Designing a minibinder against a Streptomyces FG-GAP repeat protein

The surface covered by the binder was a stretch of β-strands and adjoining loops on an FG-GAP repeat protein from Streptomyces. Aromatic and aliphatic side chains lay there beside exposed backbone groups available for hydrogen bonding. All structures and binding outcomes described here were computed, not measured.

Target sequence, possibly a single domain: MSGDYNADGKDDVAVLYNGGTSADGKFVSSLYTFASNGTAFSNPRKTWTSSGSFNWNATKPTSADYNGDGKDDVAVLYNRGTSADGTHQSALFTFASDGTDFAAPREVWTSTGSFSWAASQPVSGDFTKDGKGDIGVLYRSGTSADGRRLDSLFTFVSTGTDVKAPVKQWTGSVI

Starting binder, a helical protein of 65 residues: QSLERLVAEARRYNERAPDLNDESVEQLARYLFSFSGGDLERARARFAELMRRFEQHVERERRAQ

A model of the two together, with the target as the first chain:
Amino acid sequence: MSGDYNADGKDDVAVLYNGGTSADGKFVSSLYTFASNGTAFSNPRKTWTSSGSFNWNATKPTSADYNGDGKDDVAVLYNRGTSADGTHQSALFTFASDGTDFAAPREVWTSTGSFSWAASQPVSGDFTKDGKGDIGVLYRSGTSADGRRLDSLFTFVSTGTDVKAPVKQWTGSVI
Amino acid sequence: QSLERLVAEARRYNERAPDLNDESVEQLARYLFSFSGGDLERARARFAELMRRFEQHVERERRAQ
Repeated sequence: MSGDYNADGKDDVAVLYNGGTSADGKFVSSLYTFASNGTAFSNPRKTWTSSGSFNWNATKPTSADYNGDGKDDVAVLYNRGTSADGTHQSALFTFASDGTDFAAPREVWTSTGSFSWAASQPVSGDFTKDGKGDIGVLYRSGTSADGRRLDSLFTFVSTGTDVKAPVKQWTGSVI
Repeated sequence: QSLERLVAEARRYNERAPDLNDESVEQLARYLFSFSGGDLERARARFAELMRRFEQHVERERRAQ
């Protein structure tokens, strides 16, 4: 993923890395960041590592300045798996940048009904023009009567530290 | 086409070598294509360089433990 994580006006790069499984069975994940100078990248630096179980492979990342402080942050849509009733569960976490490192992830949303991580593609932007980045999810919602793929767009508007409940903005056919 | 080719190459790389999140690797490839002005060969070279530095860095950390 990419964003201006240190507010120098140049987008940087971050990756989620598999740190293995700890002795107590926890998934260990880390963020590594390569800072840009506009024409080249720095060596990687570990900018976050998990303290509890966090599965690097259960994430779909996106970036924007969700808290409006001028530094881009990281968000992930997290795969919570399937509930006992067969519903697919998802959550959103945000990692706030302090200009150097990322803070511990904050769970800003968890699904209350079915919300399939596999069907989701997260994106970010300031959709409300309020100076805070928001999260959109392009969601594969089904098939039309004539066999065409249907997608829905959900938006999660940032409040600075959290997000509002998702709003389905439209459903349409996407090729 | 060049972008989709780069993304596919990046995903195949991740299947064989580093333990990176697949979506993270695909997004990196998309970013590097744009960062390189849409030049496939420049984007490939940047991807390979970043992955080489990453592998070296992680290997050094592993050896220090």

Helices 2 and 3 of the binder lay against the target, as did the loop preceding helix 2. Each variant added mutations to the best design so far, the incumbent, and was compared with it. Target residues are labelled as such; all others belong to the binder.

1. With p.Asp19Ile + p.Phe35Ala, predicted binding was sharply reduced. Asp19, in the loop, had hydrogen-bonded to target Asn18, while Phe35, in helix 2, had covered target Gly38, Thr39 and Phe41. Isoleucine has no polar side-chain group and alanine no ring, so either loss could have mattered. The complex could not be modelled reliably.

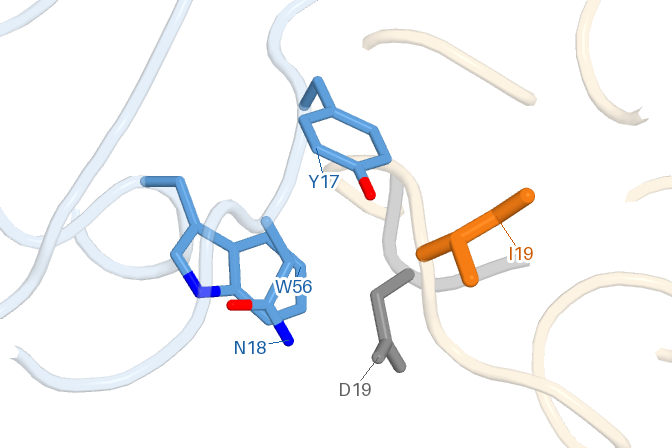
Close-up of p.Asp19Ile near target Tyr17, Asn18 and Trp56, with the old side chain gray, the new one orange and target residues blue. Only one of the repeated predictions is pictured each time, with dashes for its possible hydrogen bonds; only those that persist from model to model count as bonds in the text.

2. The p.Leu20Met + p.Leu28Trp variant was a much poorer predicted binder. In the loop, Met20 kept leucine's contact with target Val15 but lost target Tyr17. In helix 2, Trp28 reached beyond target Val13 to target Ala14, Val15 and Phe34, and hydrogen-bonded to the target Ala14 backbone. The added contacts brought no net benefit, perhaps because the large indole crowded the helix against the strands.

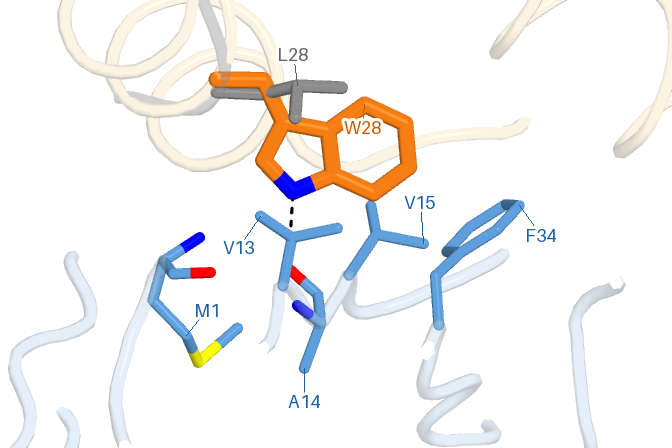
The p.Leu28Trp site with target Val13, Ala14, Val15 and Phe34.

3. For p.Phe35Tyr + p.Leu50Arg, predicted binding was greatly reduced. No dependable docking emerged. Phe35 and the helix 3 residue Leu50 had both rested on target Phe41, with Leu50 also meeting target Phe34. Placing a hydroxyl and a positive charge around this hydrophobic patch probably carried a desolvation cost.

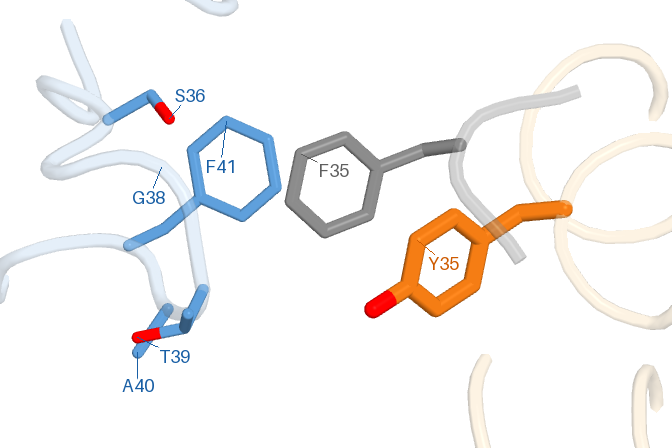
The p.Phe35Tyr mutation beside the target loop from Ser36 to Phe41.

4. Combining p.Glu23Trp + p.Phe54Ala gave a far poorer predicted binder. Glu23, in helix 2, had lain against target Lys60, where a negative charge is a natural fit. Phe54, in helix 3, had contacted target Tyr17, Tyr32, Phe34 and Pro44, a cluster that alanine is too small to span. The variant's position on the target remained uncertain.

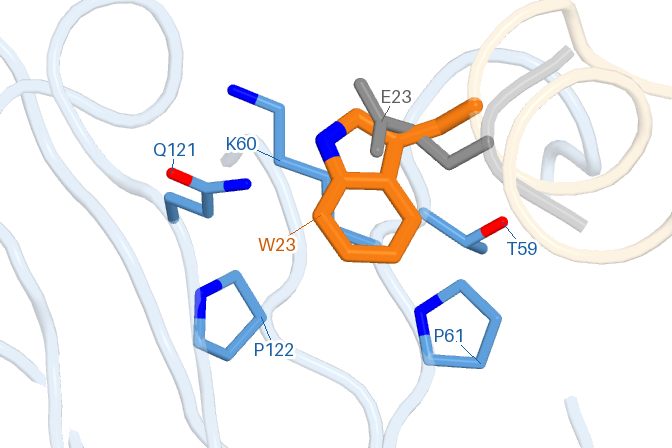
Position 23 in p.Glu23Trp, near target Lys60, Pro61 and Gln121.

5. Predicted binding was reduced by p.Asp19Val + p.Phe54Met. Val19 kept the backbone pairing with target Asn18 and touched target Tyr17, but lost aspartate's side-chain hydrogen bond. Met54 reached the same target residues as phenylalanine, although a flexible chain may fit among aromatic rings less well than a flat, rigid one.

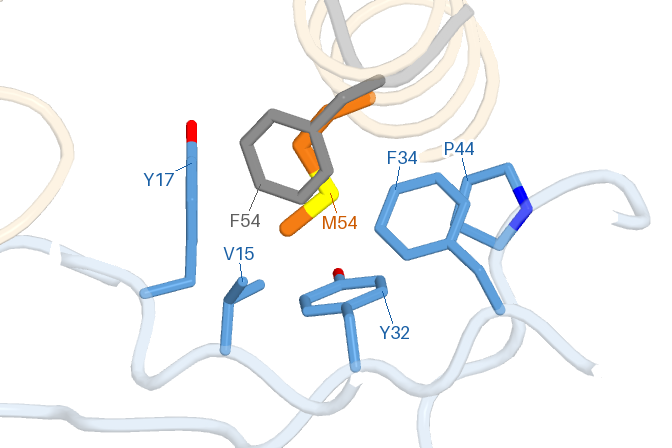
The p.Phe54Met mutation among target Tyr17, Tyr32, Phe34 and Pro44.

6. The pair p.Ser24Leu + p.Leu32Trp left predicted binding severely reduced. Ser24 had only grazed target Met1, Val15, Leu16 and Pro61, while Leu32 had leaned on target Phe41. Both mutations added bulk to helix 2 and may have kept it from seating, though no trustworthy arrangement was obtained to confirm this.

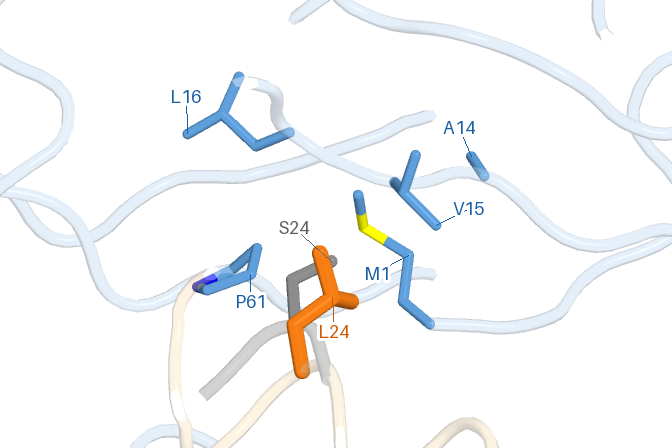
The surroundings of p.Ser24Leu, including target Met1, Val15, Leu16 and Pro61.

7. With p.Arg53Thr + p.Arg62Gln, the design became a poorer predicted binder. Arg53 had reached from helix 3 to hydrogen-bond with the backbone of target Phe41 and Ser42. The shorter threonine merely touched target Asn43. Position 62 went from no stable contact to brushing target Tyr17, so the lost arginine bonds seemed the likelier cause.

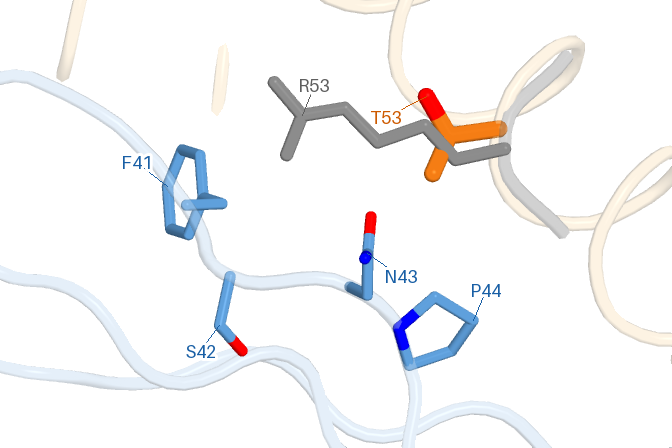
The p.Arg53Thr mutation alongside target Phe41, Ser42, Asn43 and Pro44.

8. Introducing p.Leu20Tyr + p.Tyr31Phe reduced predicted binding. Tyr20 retained target Tyr17 but gave up target Val15, which Phe54 now touched. In helix 2, Phe31 still sat against target Ser2, Asp11, Val13 and Phe41, but lacked the hydroxyl that had bonded to the target Asp11 backbone. Either loss could have contributed.

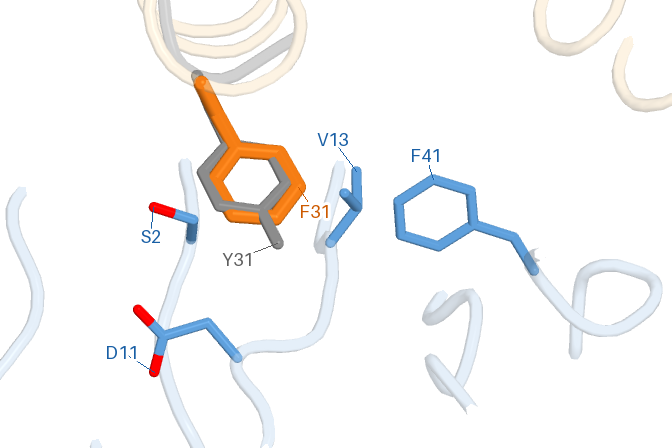
Position 31 in p.Tyr31Phe, with target Ser2, Asp11, Val13 and Phe41.

9. The variant p.Asp19Lys + p.Leu32Phe was a much poorer predicted binder. Lysine put a long, positive side chain where aspartate had bonded to target Asn18, and phenylalanine enlarged the residue next to target Phe41. Without a credible model of the complex, the effects of charge and crowding remained conjecture.

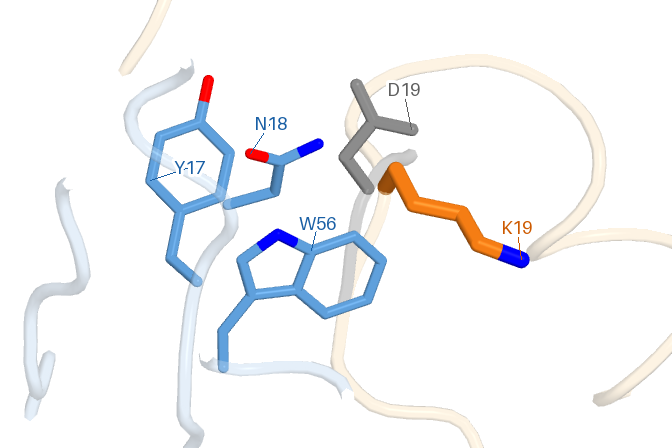
The p.Asp19Lys mutation near target Tyr17, Asn18 and Trp56.

10. With p.Asp22Glu + p.His57Glu, predicted binding was improved, and this variant became the incumbent. Position 22, in helix 2, had no lasting target contact before or after. In helix 3, Glu57 kept histidine's contact with target Pro44 but not target Tyr32, while Phe54 traded target Phe34 and Pro44 for target Val15. These contacts did not explain the gain, though nearby target Lys46 might have favored an acidic residue.

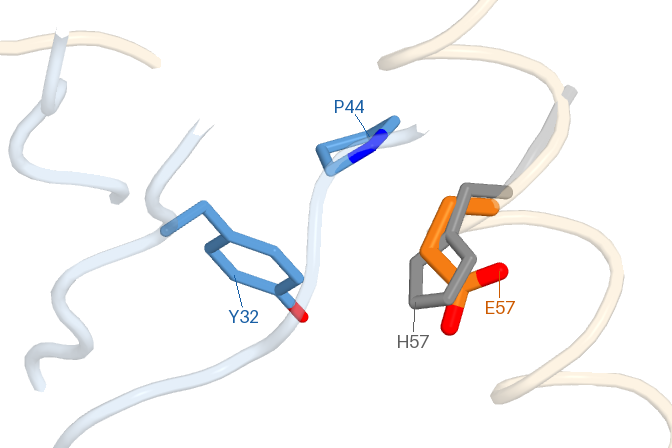
The p.His57Glu site beside target Tyr32 and Pro44.

11. Predicted binding was heavily reduced with p.Phe35Ala + p.Val58Ala. Ala35 no longer held target Gly38, Thr39 or Phe41, and Ala58, in helix 3, kept only a trace of valine's contact with target Tyr17. Tyr31 also lost its hydrogen bond and Leu32 left target Phe41, suggesting that the Phe35 ring had helped seat that end of helix 2.

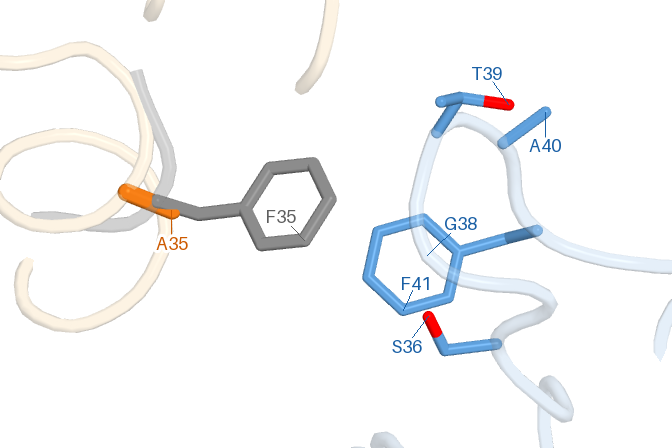
The p.Phe35Ala mutation facing target Gly38, Thr39 and Phe41.

12. Making p.Leu28Phe + p.Leu50Ile produced a far poorer predicted binder. Phe28 still met target Val13, and Ile50 still met target Phe34 and Phe41, while Phe54 returned to its earlier partners. The contacts offered little explanation. Crowding by the ring at 28 was one possibility, and the awkward fit of β-branched isoleucine in a helix was another.

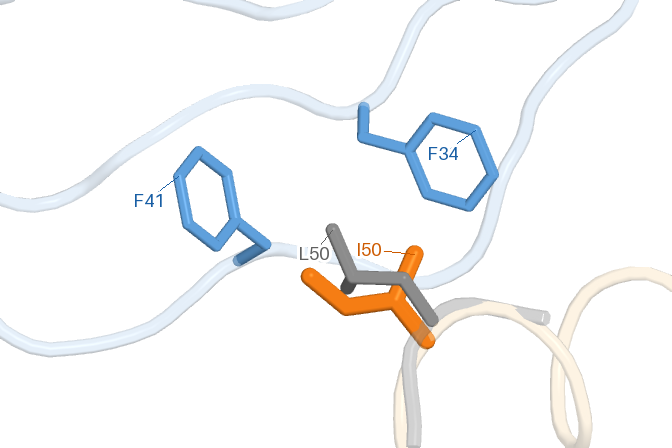
Position 50 in p.Leu50Ile, with target Phe34 and Phe41.

13. The p.Asp19Asn + p.Leu28Ala variant was a better predicted binder and replaced the incumbent. Asn19 kept the backbone pairing with target Asn18 but dropped a contact with target Tyr17. Unlike leucine, which pressed on target Val13, Ala28 only skimmed the surface. Ser24 gained a backbone hydrogen bond with target Met1, Arg53 reached target Pro44, and Glu57 touched target Tyr32. Less bulk at 28 may have let the binder settle closer, consistent with the tryptophan and phenylalanine results, although Asn19 could also have contributed.

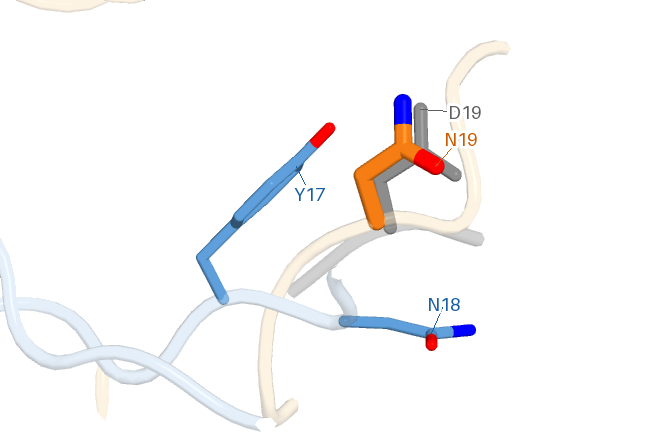
The p.Asp19Asn mutation next to target Tyr17 and Asn18.

14. With p.Tyr31Asn + p.Leu50Phe, predicted binding was drastically reduced. No clear binding mode was found. Asparagine was probably too short to reproduce both the ring contacts of Tyr31 and its bond to target Asp11. Phenylalanine may have overfilled the space that Leu50 had occupied against target Val13, Phe34 and Phe41.

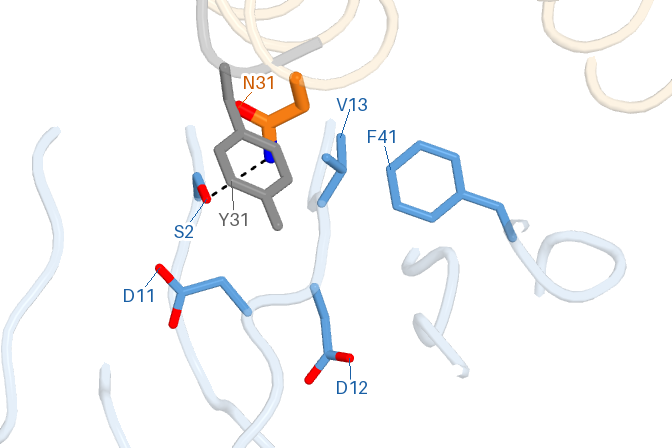
The p.Tyr31Asn site among target Ser2, Asp11, Val13 and Phe41.

15. The mutations p.Leu32Met + p.Glu57Tyr yielded a poorer predicted binder. Met32 remained on target Phe41, and Tyr57 on target Tyr32 and Pro44. However, Glu61 lost its salt bridge to target Lys46, and Arg53 lost contact with target Asn43 and Pro44. Although Phe54 regained target Phe34 and Pro44, the ring at 57 may have displaced its polar neighbors.

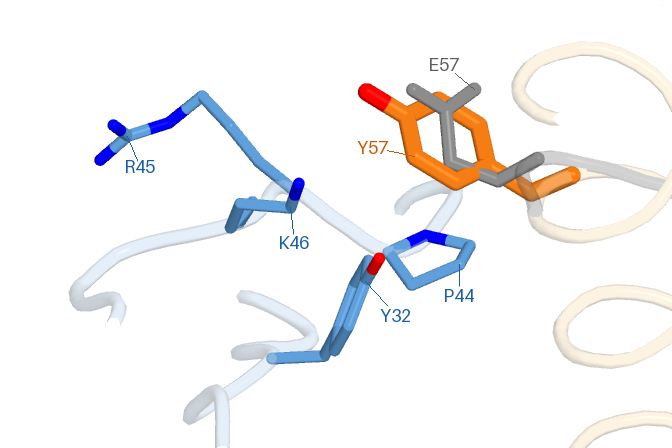
The p.Glu57Tyr mutation near target Tyr32, Pro44 and Lys46.

16. Predicted binding was improved by p.Pro18Leu + p.Arg46Gln, making this variant the incumbent. At the end of helix 1, a faint contact moved from target Asn18 to target Tyr17. In helix 3, Gln46 lay against target Phe41, replacing arginine's hydrogen bond to the target Thr39 backbone. Asn19 gained a bond to the target Asn18 backbone, Ser24 contacted target Leu16, and Met51 reached target Phe34. Removing proline may have let the loop adjust, but the two mutations were not tested separately.

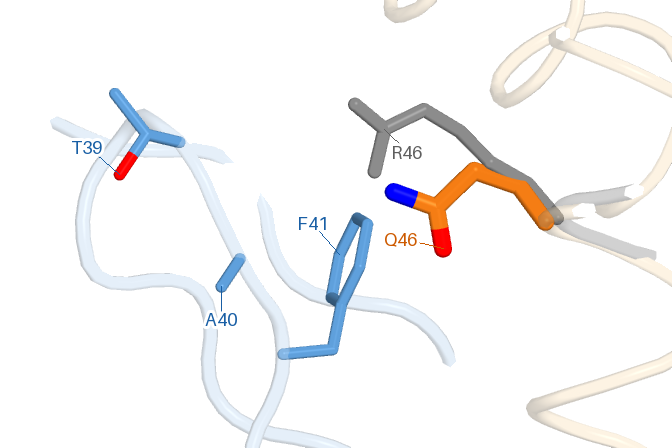
Position 46 in p.Arg46Gln, beside target Thr39, Ala40 and Phe41.

The best design carried p.Pro18Leu + p.Asp19Asn + p.Asp22Glu + p.Leu28Ala + p.Arg46Gln + p.His57Glu. It was a far better predicted binder than the starting design, and its interface was modelled with confidence.

Final sequence: QSLERLVAEARRYNERALNLNEESVEQAARYLFSFSGGDLERARAQFAELMRRFEQEVERERRAQ

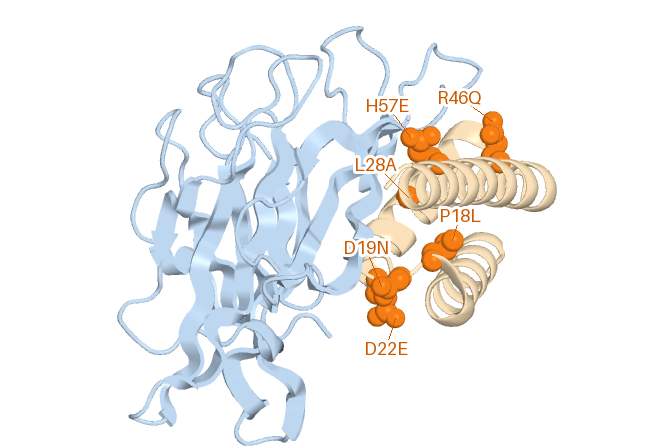
The whole final complex, with the target pale blue, the binder pale orange and side chains that differ from the start as orange spheres.

Because mutations always came in pairs, preferences at single positions remained inferences. The predictions favored a hydrophobic cluster around target Phe41, made of Tyr31 with its hydroxyl, Leu32, Phe35 and Leu50, with Gln46 alongside. Against target Val15 and Tyr17 they favored Leu20 and aromatic Phe54, with Val58 also covering target Tyr17.

Around this core, the predictions favored polar side chains. Asn19 bonded to target Asn18, Glu23 lay by target Lys60, and Arg53 reached the backbone of target Phe41 and Ser42. Glu57 rested on target Pro44, while Glu61 paired with target Lys46. Asn21, never mutated, tied the loop to target Leu16, Trp56 and Thr59.

Small residues were favored at 24 and 28, where helix 2 approached the strands. The predictions argued against bulk there or at 32, hydrophobic or positive side chains at 19, replacing Leu50, and removing the rings at 31, 35 and 54.